A Minibinder Against a Bacterial Glyoxalase Family Protein

A tyrosine on one of the target's strands, close to a glycine-rich turn, was the landmark of this site. The target was a bacterial glyoxalase family protein, and the binder was an 89-residue minibinder. The structures you will meet here, and every effect on binding, came from computer prediction rather than measurement.

Target: MHFWWRKELEPPILNLLTDKPYTINMIYIEHIALNVRDLEGAKLFFCKYFGGMANEGYHNPKTGLHSYFITFGQGPRLEIMNWGDDMPHGNKDRHADGYQHISMSVGSREKVDEMTALLVADGYSCVNGPRYTGDGAYESVVLLPGGEEIELTV

Starting binder: MTEAERELLRFAVKIHEMNEEMERAVRAGEATPAENAAMVAGILAVKAESDRHLEEHLGIPPNRVSVAPQPVDGEYTLELIELPPGRRQ

That tyrosine was Y132, and the binder's first strand lay against it. The binder's first helix ran along the target's loop from C126 to G129, while its second covered T116, V120 and P130. To keep the chains apart, remember that residues numbered up to 89 here are the binder's, and all higher ones are the target's. Each variant was built on the running best, initially the starting design.

We began with R88->E, at a loop arginine that only grazed the target's G107, S108, R109 and V154. Next to the running best, this variant was predicted to bind about equally well, and it was not kept. The glutamate sat near the like-charged E110, and the binder's E23 lost its salt bridge to R94, neither at an evident cost.

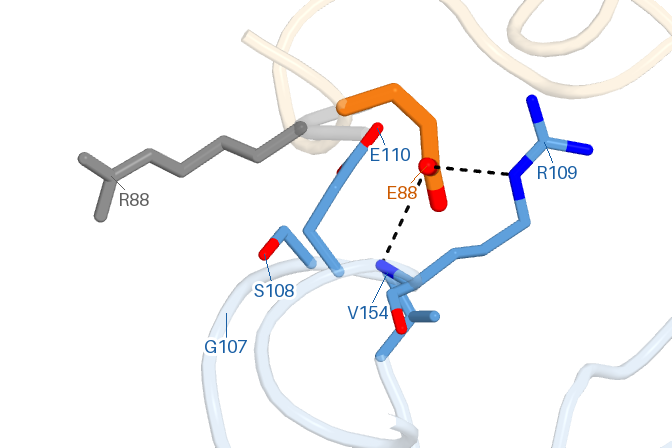
R88->E near the target's R109 and E110, with the old side chain gray, the new one orange and target residues blue. Each close-up shows one of several predicted models, with close polar atoms joined by dashes; the discussion ignores those that don't recur across predictions.

Then came V67->Q/I81->T. On the first strand V67 rested against Y132, and on the second I81 brushed G134 to G136. Predicted affinity stayed about level, so the running best stood. Q67 still met Y132, T81 had no lasting contact, and S66 left G136. Around R109, a new salt bridge from D51 may have been offset by the approach of the positive K47.

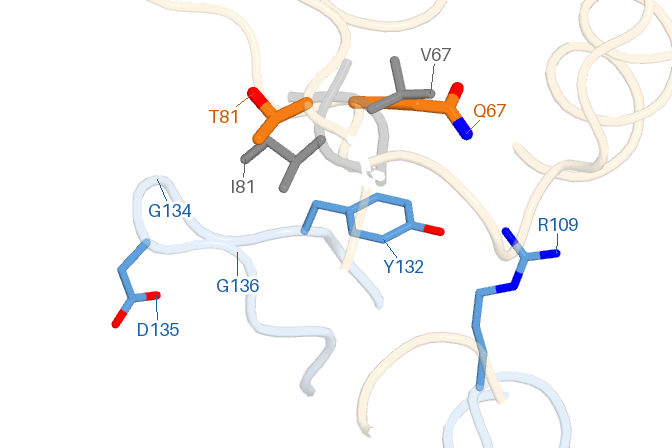
V67->Q/I81->T with the target's R109, Y132 and G134 to G136.

P62->D/L83->I changed two loop residues: P62 hydrogen-bonded to R109 through its backbone, and L83 lightly touched R109 and G136. The modelled complex remained about as strong, and the pair was set aside. D62 preserved the backbone bond, which evidently did not need proline. I83 reached Y132, while S66, V67 and Q70 each gave up a contact, perhaps an even trade.

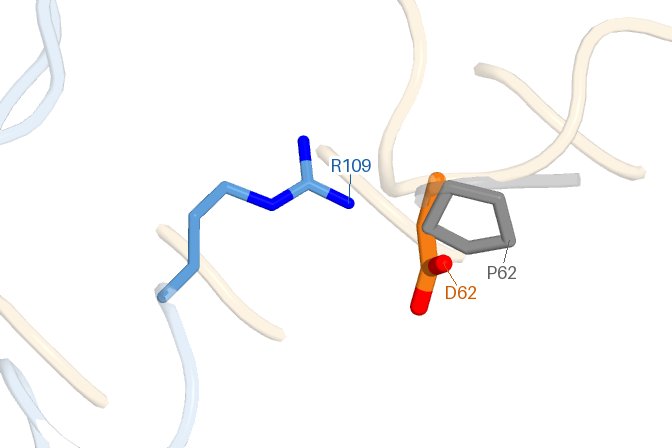
P62->D beside the target's R109.

In A37->V/R64->N, the second-helix alanine lay against V120, and the loop arginine had no regular partner. This variant was predicted to bind better and became the running best. V37 stayed on V120, plausibly covering that greasy side chain more fully, while N64 remained unengaged. R87 gained a hydrogen bond to the backbone of G136 and Q89 a backbone bond to R109, as P62 and Q70 lost their bonds. Neither replacement was tested alone, so we cannot divide the credit.

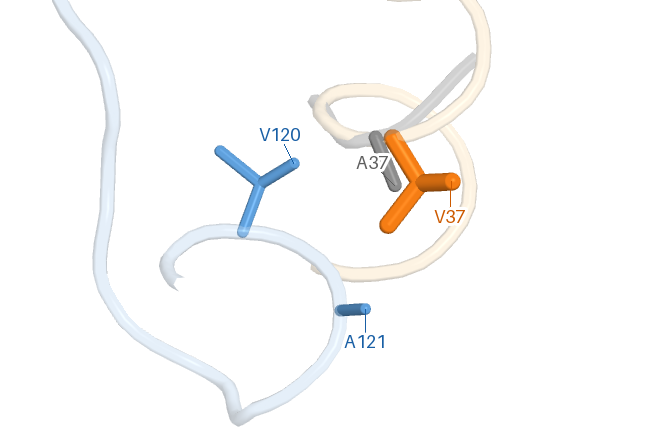
A37->V facing the target's V120 and A121.

Next was E23->P/E79->D. In the first helix, E23 paired with R94, leaned on V127 and hydrogen-bonded to N128; on the second strand, E79 just reached G134. Predicted affinity went down, and the variant was dropped. P23 touched V127 and N128 without the polar bonds, D79 had no stable contact, and Q89 left S108. Proline tends to disrupt helices, making it the likelier culprit, though not a proven one.

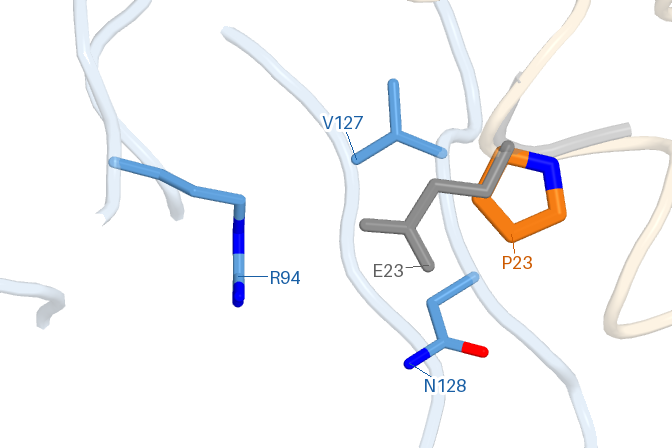
E23->P with the target's R94, V127 and N128.

R27->A/L83->Y involved a first-helix arginine that lay along V127 and the like-charged R94 and formed a salt bridge with E149, and a leucine now resting on G136. Owing to this pair, the modelled complex weakened, and we moved on without it. A27 scarcely reached R94 or V127, Y83 shifted to Y132, and R87 lost its bond to G136. Lost coverage at 27 or extra bulk at 83 could each have been responsible.

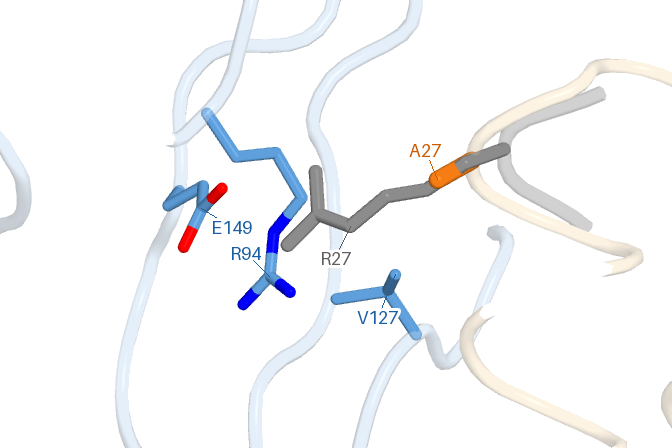
R27->A with the target's R94, V127 and E149.

With N63->D/S66->V, we came to a loop asparagine hydrogen-bonded to R109 and a first-strand serine nestled against Y132 and G136. The variant was predicted to bind worse than the running best and was discarded. D63 made a salt bridge with R109, and V66 kept the serine's neighbors, but the R87 and Q89 hydrogen bonds vanished despite new backbone bonds elsewhere. An attractive charge pair did not guarantee a better interface.

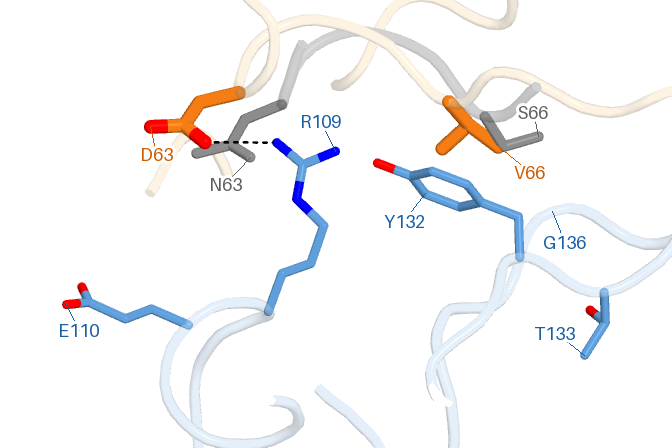
N63->D/S66->V among the target's R109, E110, Y132, T133 and G136.

In M22->L/Q89->P, the first-helix methionine covered C126 and N128, while the terminal glutamine touched S108 and bonded to R109 backbone to backbone. Predicted affinity fell, and neither replacement was kept. L22 additionally reached V127, but E23 came off it, and P89 disengaged from the target. Proline lacks an amide hydrogen and restricts the backbone, which may have mattered, although the leucine could also have contributed.

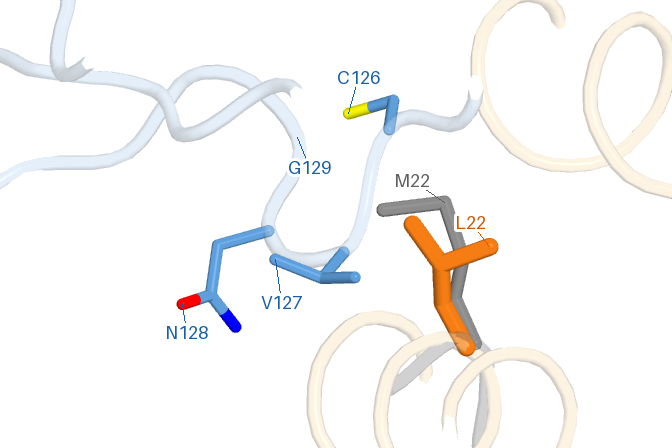
M22->L along the target's C126 to G129.

S66->T altered only the serine lying against Y132 and G136. The modelled complex weakened, so serine stayed. T66 lost steady contact with the target, and the R87 and Q89 hydrogen bonds disappeared again. Threonine, like valine, branches close to the backbone, so I suspect this spot had little room for a branch.

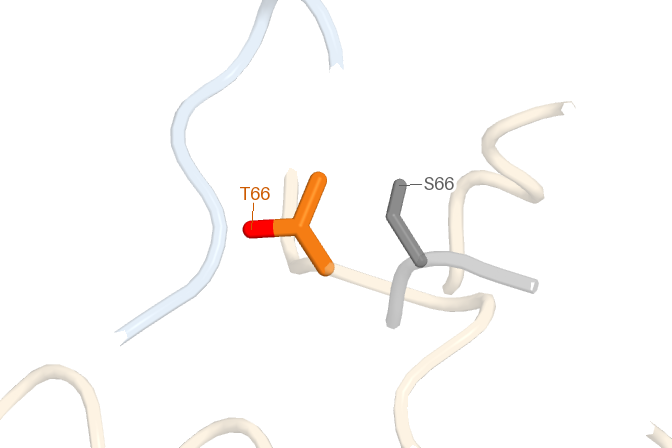
S66->T, with the old binder laid onto the new pose and no target residue near enough to draw.

K47->L replaced a second-helix lysine that lay against Y138 and, in the starting design, had also paired with D113. Next to the running best, it was predicted to bind far worse and was rejected. The binder could not be placed reliably, so there were no new contacts to read. Perhaps the site needed lysine's slender reach or its charge.

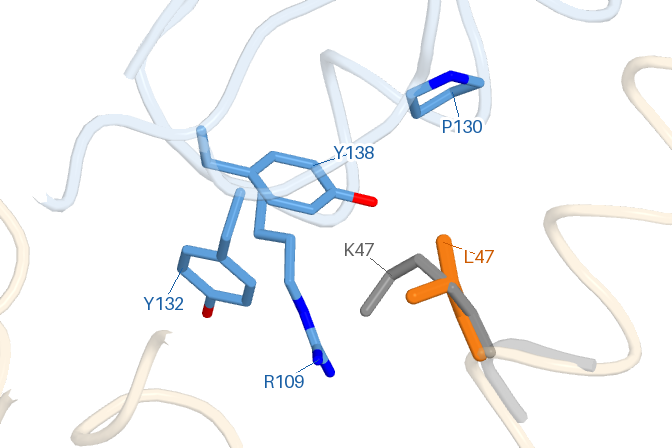
K47->L laid onto the earlier design's pose, with the target's R109, P130, Y132 and Y138.

E79->R reversed the charge of the second-strand residue that skimmed G134. Predicted affinity went up, and this became the running best. R79 settled against G134 and hydrogen-bonded to its backbone, although R87 let go of G136. Arginine is long and can donate hydrogen bonds to an exposed carbonyl, which probably suited this turn better than an acid did.

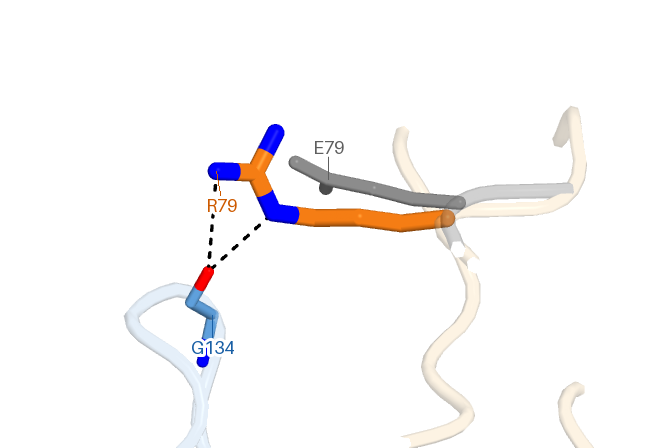
E79->R beside the target's G134.

S66->T was then tried on this new background, where the serine still met Y132 and G136. Owing to the replacement, the modelled complex weakened greatly, and serine again stayed. T66 held Y132 but lost G136, and neighboring V65 lost its backbone hydrogen bond to Y132. The added methyl group may have nudged the strand out of position.

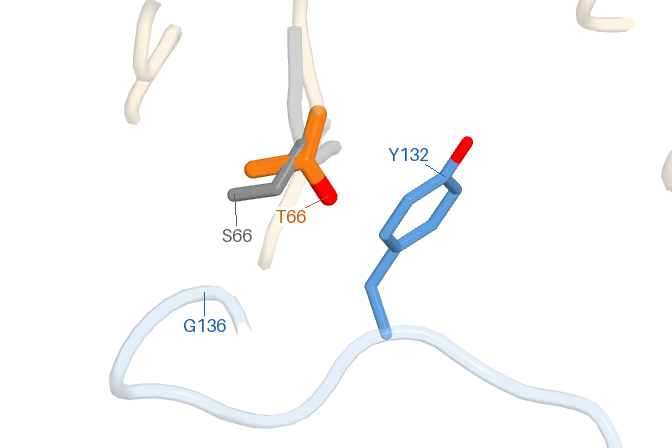
S66->T with the target's Y132 and G136.

R27->M returned to the arginine that spanned R94 and V127 and paired with E149. This variant was predicted to bind about as well as the running best, which was retained. M27 kept the packing while shedding both the salt bridge and the repulsion from R94. Taken with the alanine variant, that suggested length mattered more here than charge.

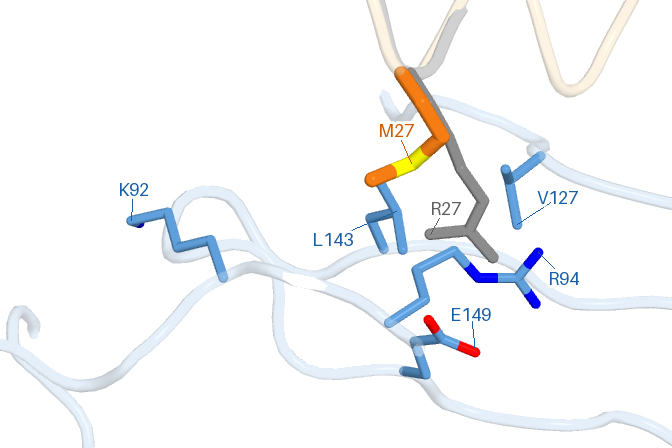
R27->M among the target's K92, R94, V127, L143 and E149.

L8->F/R79->E combined a first-helix leucine that had no regular target contact with the arginine bonded to G134. Predicted affinity dropped sharply, and the pair was abandoned. F8 stayed clear of the target, E79 only grazed G134, N63 no longer lay against R109, and V65 lost its bond to Y132. This fitted the earlier gain from arginine, though the phenylalanine may have added to the loss.

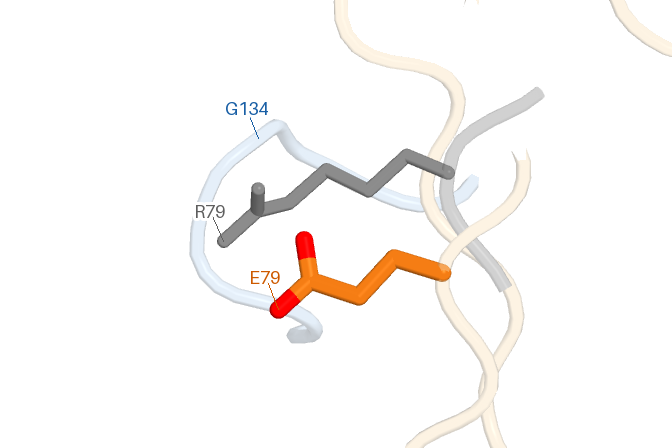
R79->E beside the target's G134.

V67->Q came next, alone this time, at a valine now only brushing Y132. The modelled complex weakened, so valine remained. Q67 made fuller contact with Y132, and S66 bonded to the backbone of G136, but the V65 and R79 hydrogen bonds were lost. A replacement that had looked harmless alongside I81->T seemed here to disturb the strands' fit.

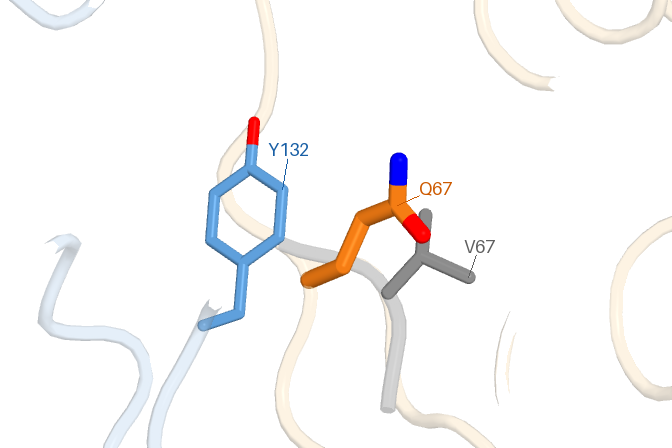
V67->Q beside the target's Y132.

N36->A/K47->Y changed two second-helix residues: the asparagine that touched C126 and hydrogen-bonded to its backbone, and the lysine against Y138. The variant was predicted to bind far worse and was not kept. No trustworthy bound arrangement emerged. Alanine could not make the asparagine's bond, but losing K47 had been very costly once already, so the importance of N36 stayed unresolved.

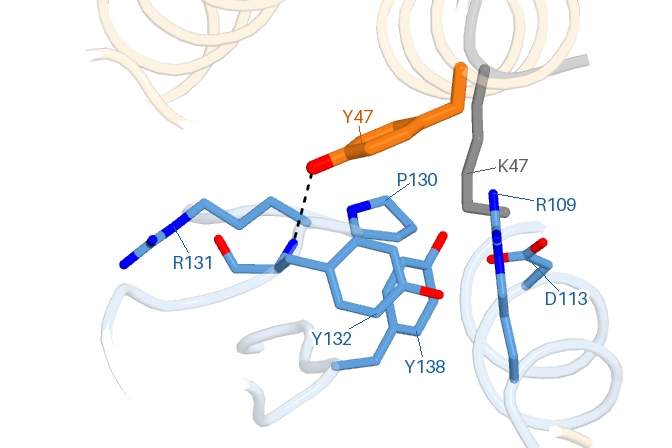
K47->Y laid onto the earlier design's pose, with the target's R109, D113, P130 to Y132 and Y138.

P69->L replaced a first-strand proline with no consistent target contact. Predicted affinity declined, and proline was retained. L69 grazed G134, and A68 and S66 gained contacts at that turn, but R79 lost its hydrogen bond. The proline may have helped hold the strands in a useful shape.

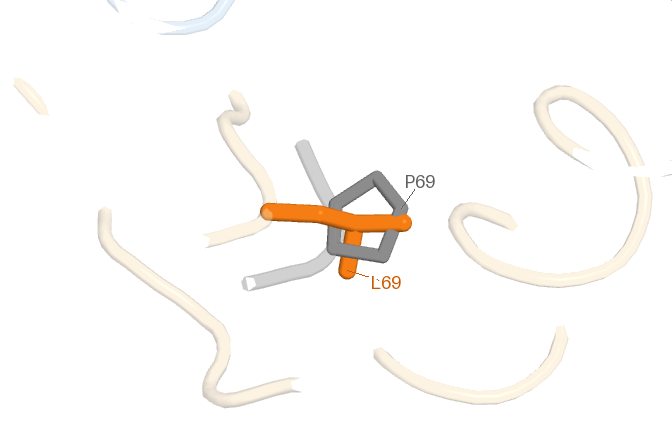
P69->L, with no target residue near enough to draw.

L9->M changed a first-helix leucine that likewise had no steady partner on the target. The modelled complex weakened, leaving the running best in place. M9 made no lasting contact either, while N19 gained one with R131 and V65 lost its bond to Y132. The contacts did not explain how this position exerted its effect.

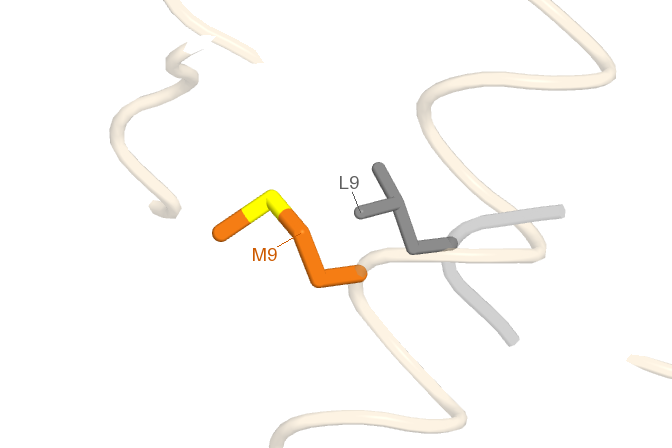
L9->M, with no target residue near enough to draw.

The overall best therefore carried A37->V/R64->N/E79->R. It was predicted to bind far better than the start, with a confidently modelled interface.

Final binder: MTEAERELLRFAVKIHEMNEEMERAVRAGEATPAENVAMVAGILAVKAESDRHLEEHLGIPPNNVSVAPQPVDGEYTLRLIELPPGRRQ

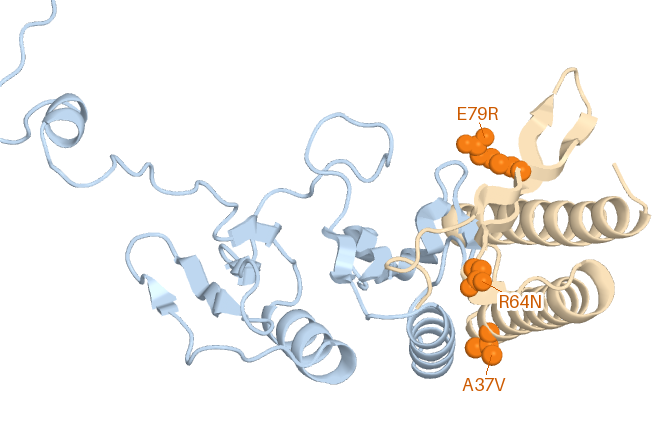
The final complex, with the target pale blue, the binder pale orange and side chains that differ from the start as orange spheres.

So what did this target want? Along its C126 to G129 loop, the predictions favored a helix presenting N19, M22, E23 and V26, with a long side chain, arginine or methionine, at 27. On the second helix, the best design used N36 to bond to the backbone of C126, and nonpolar V37, V40 and L44 to cover the patch around T116, V120 and P130. Lysine was strongly favored at 47, against Y138.

Around Y132, the predictions favored a small, unbranched serine at 66, an intact backbone bond from V65, and arginine reaching from 79 to the backbone of G134, with N63 and Q89 holding R109. They argued against branching at 66, an acid at 79, leucine or tyrosine at 47 and, less certainly, proline at 23 or 89. They also cautioned against casual changes at 9, 67 and 69, where even residues with little or no target contact influenced predicted binding.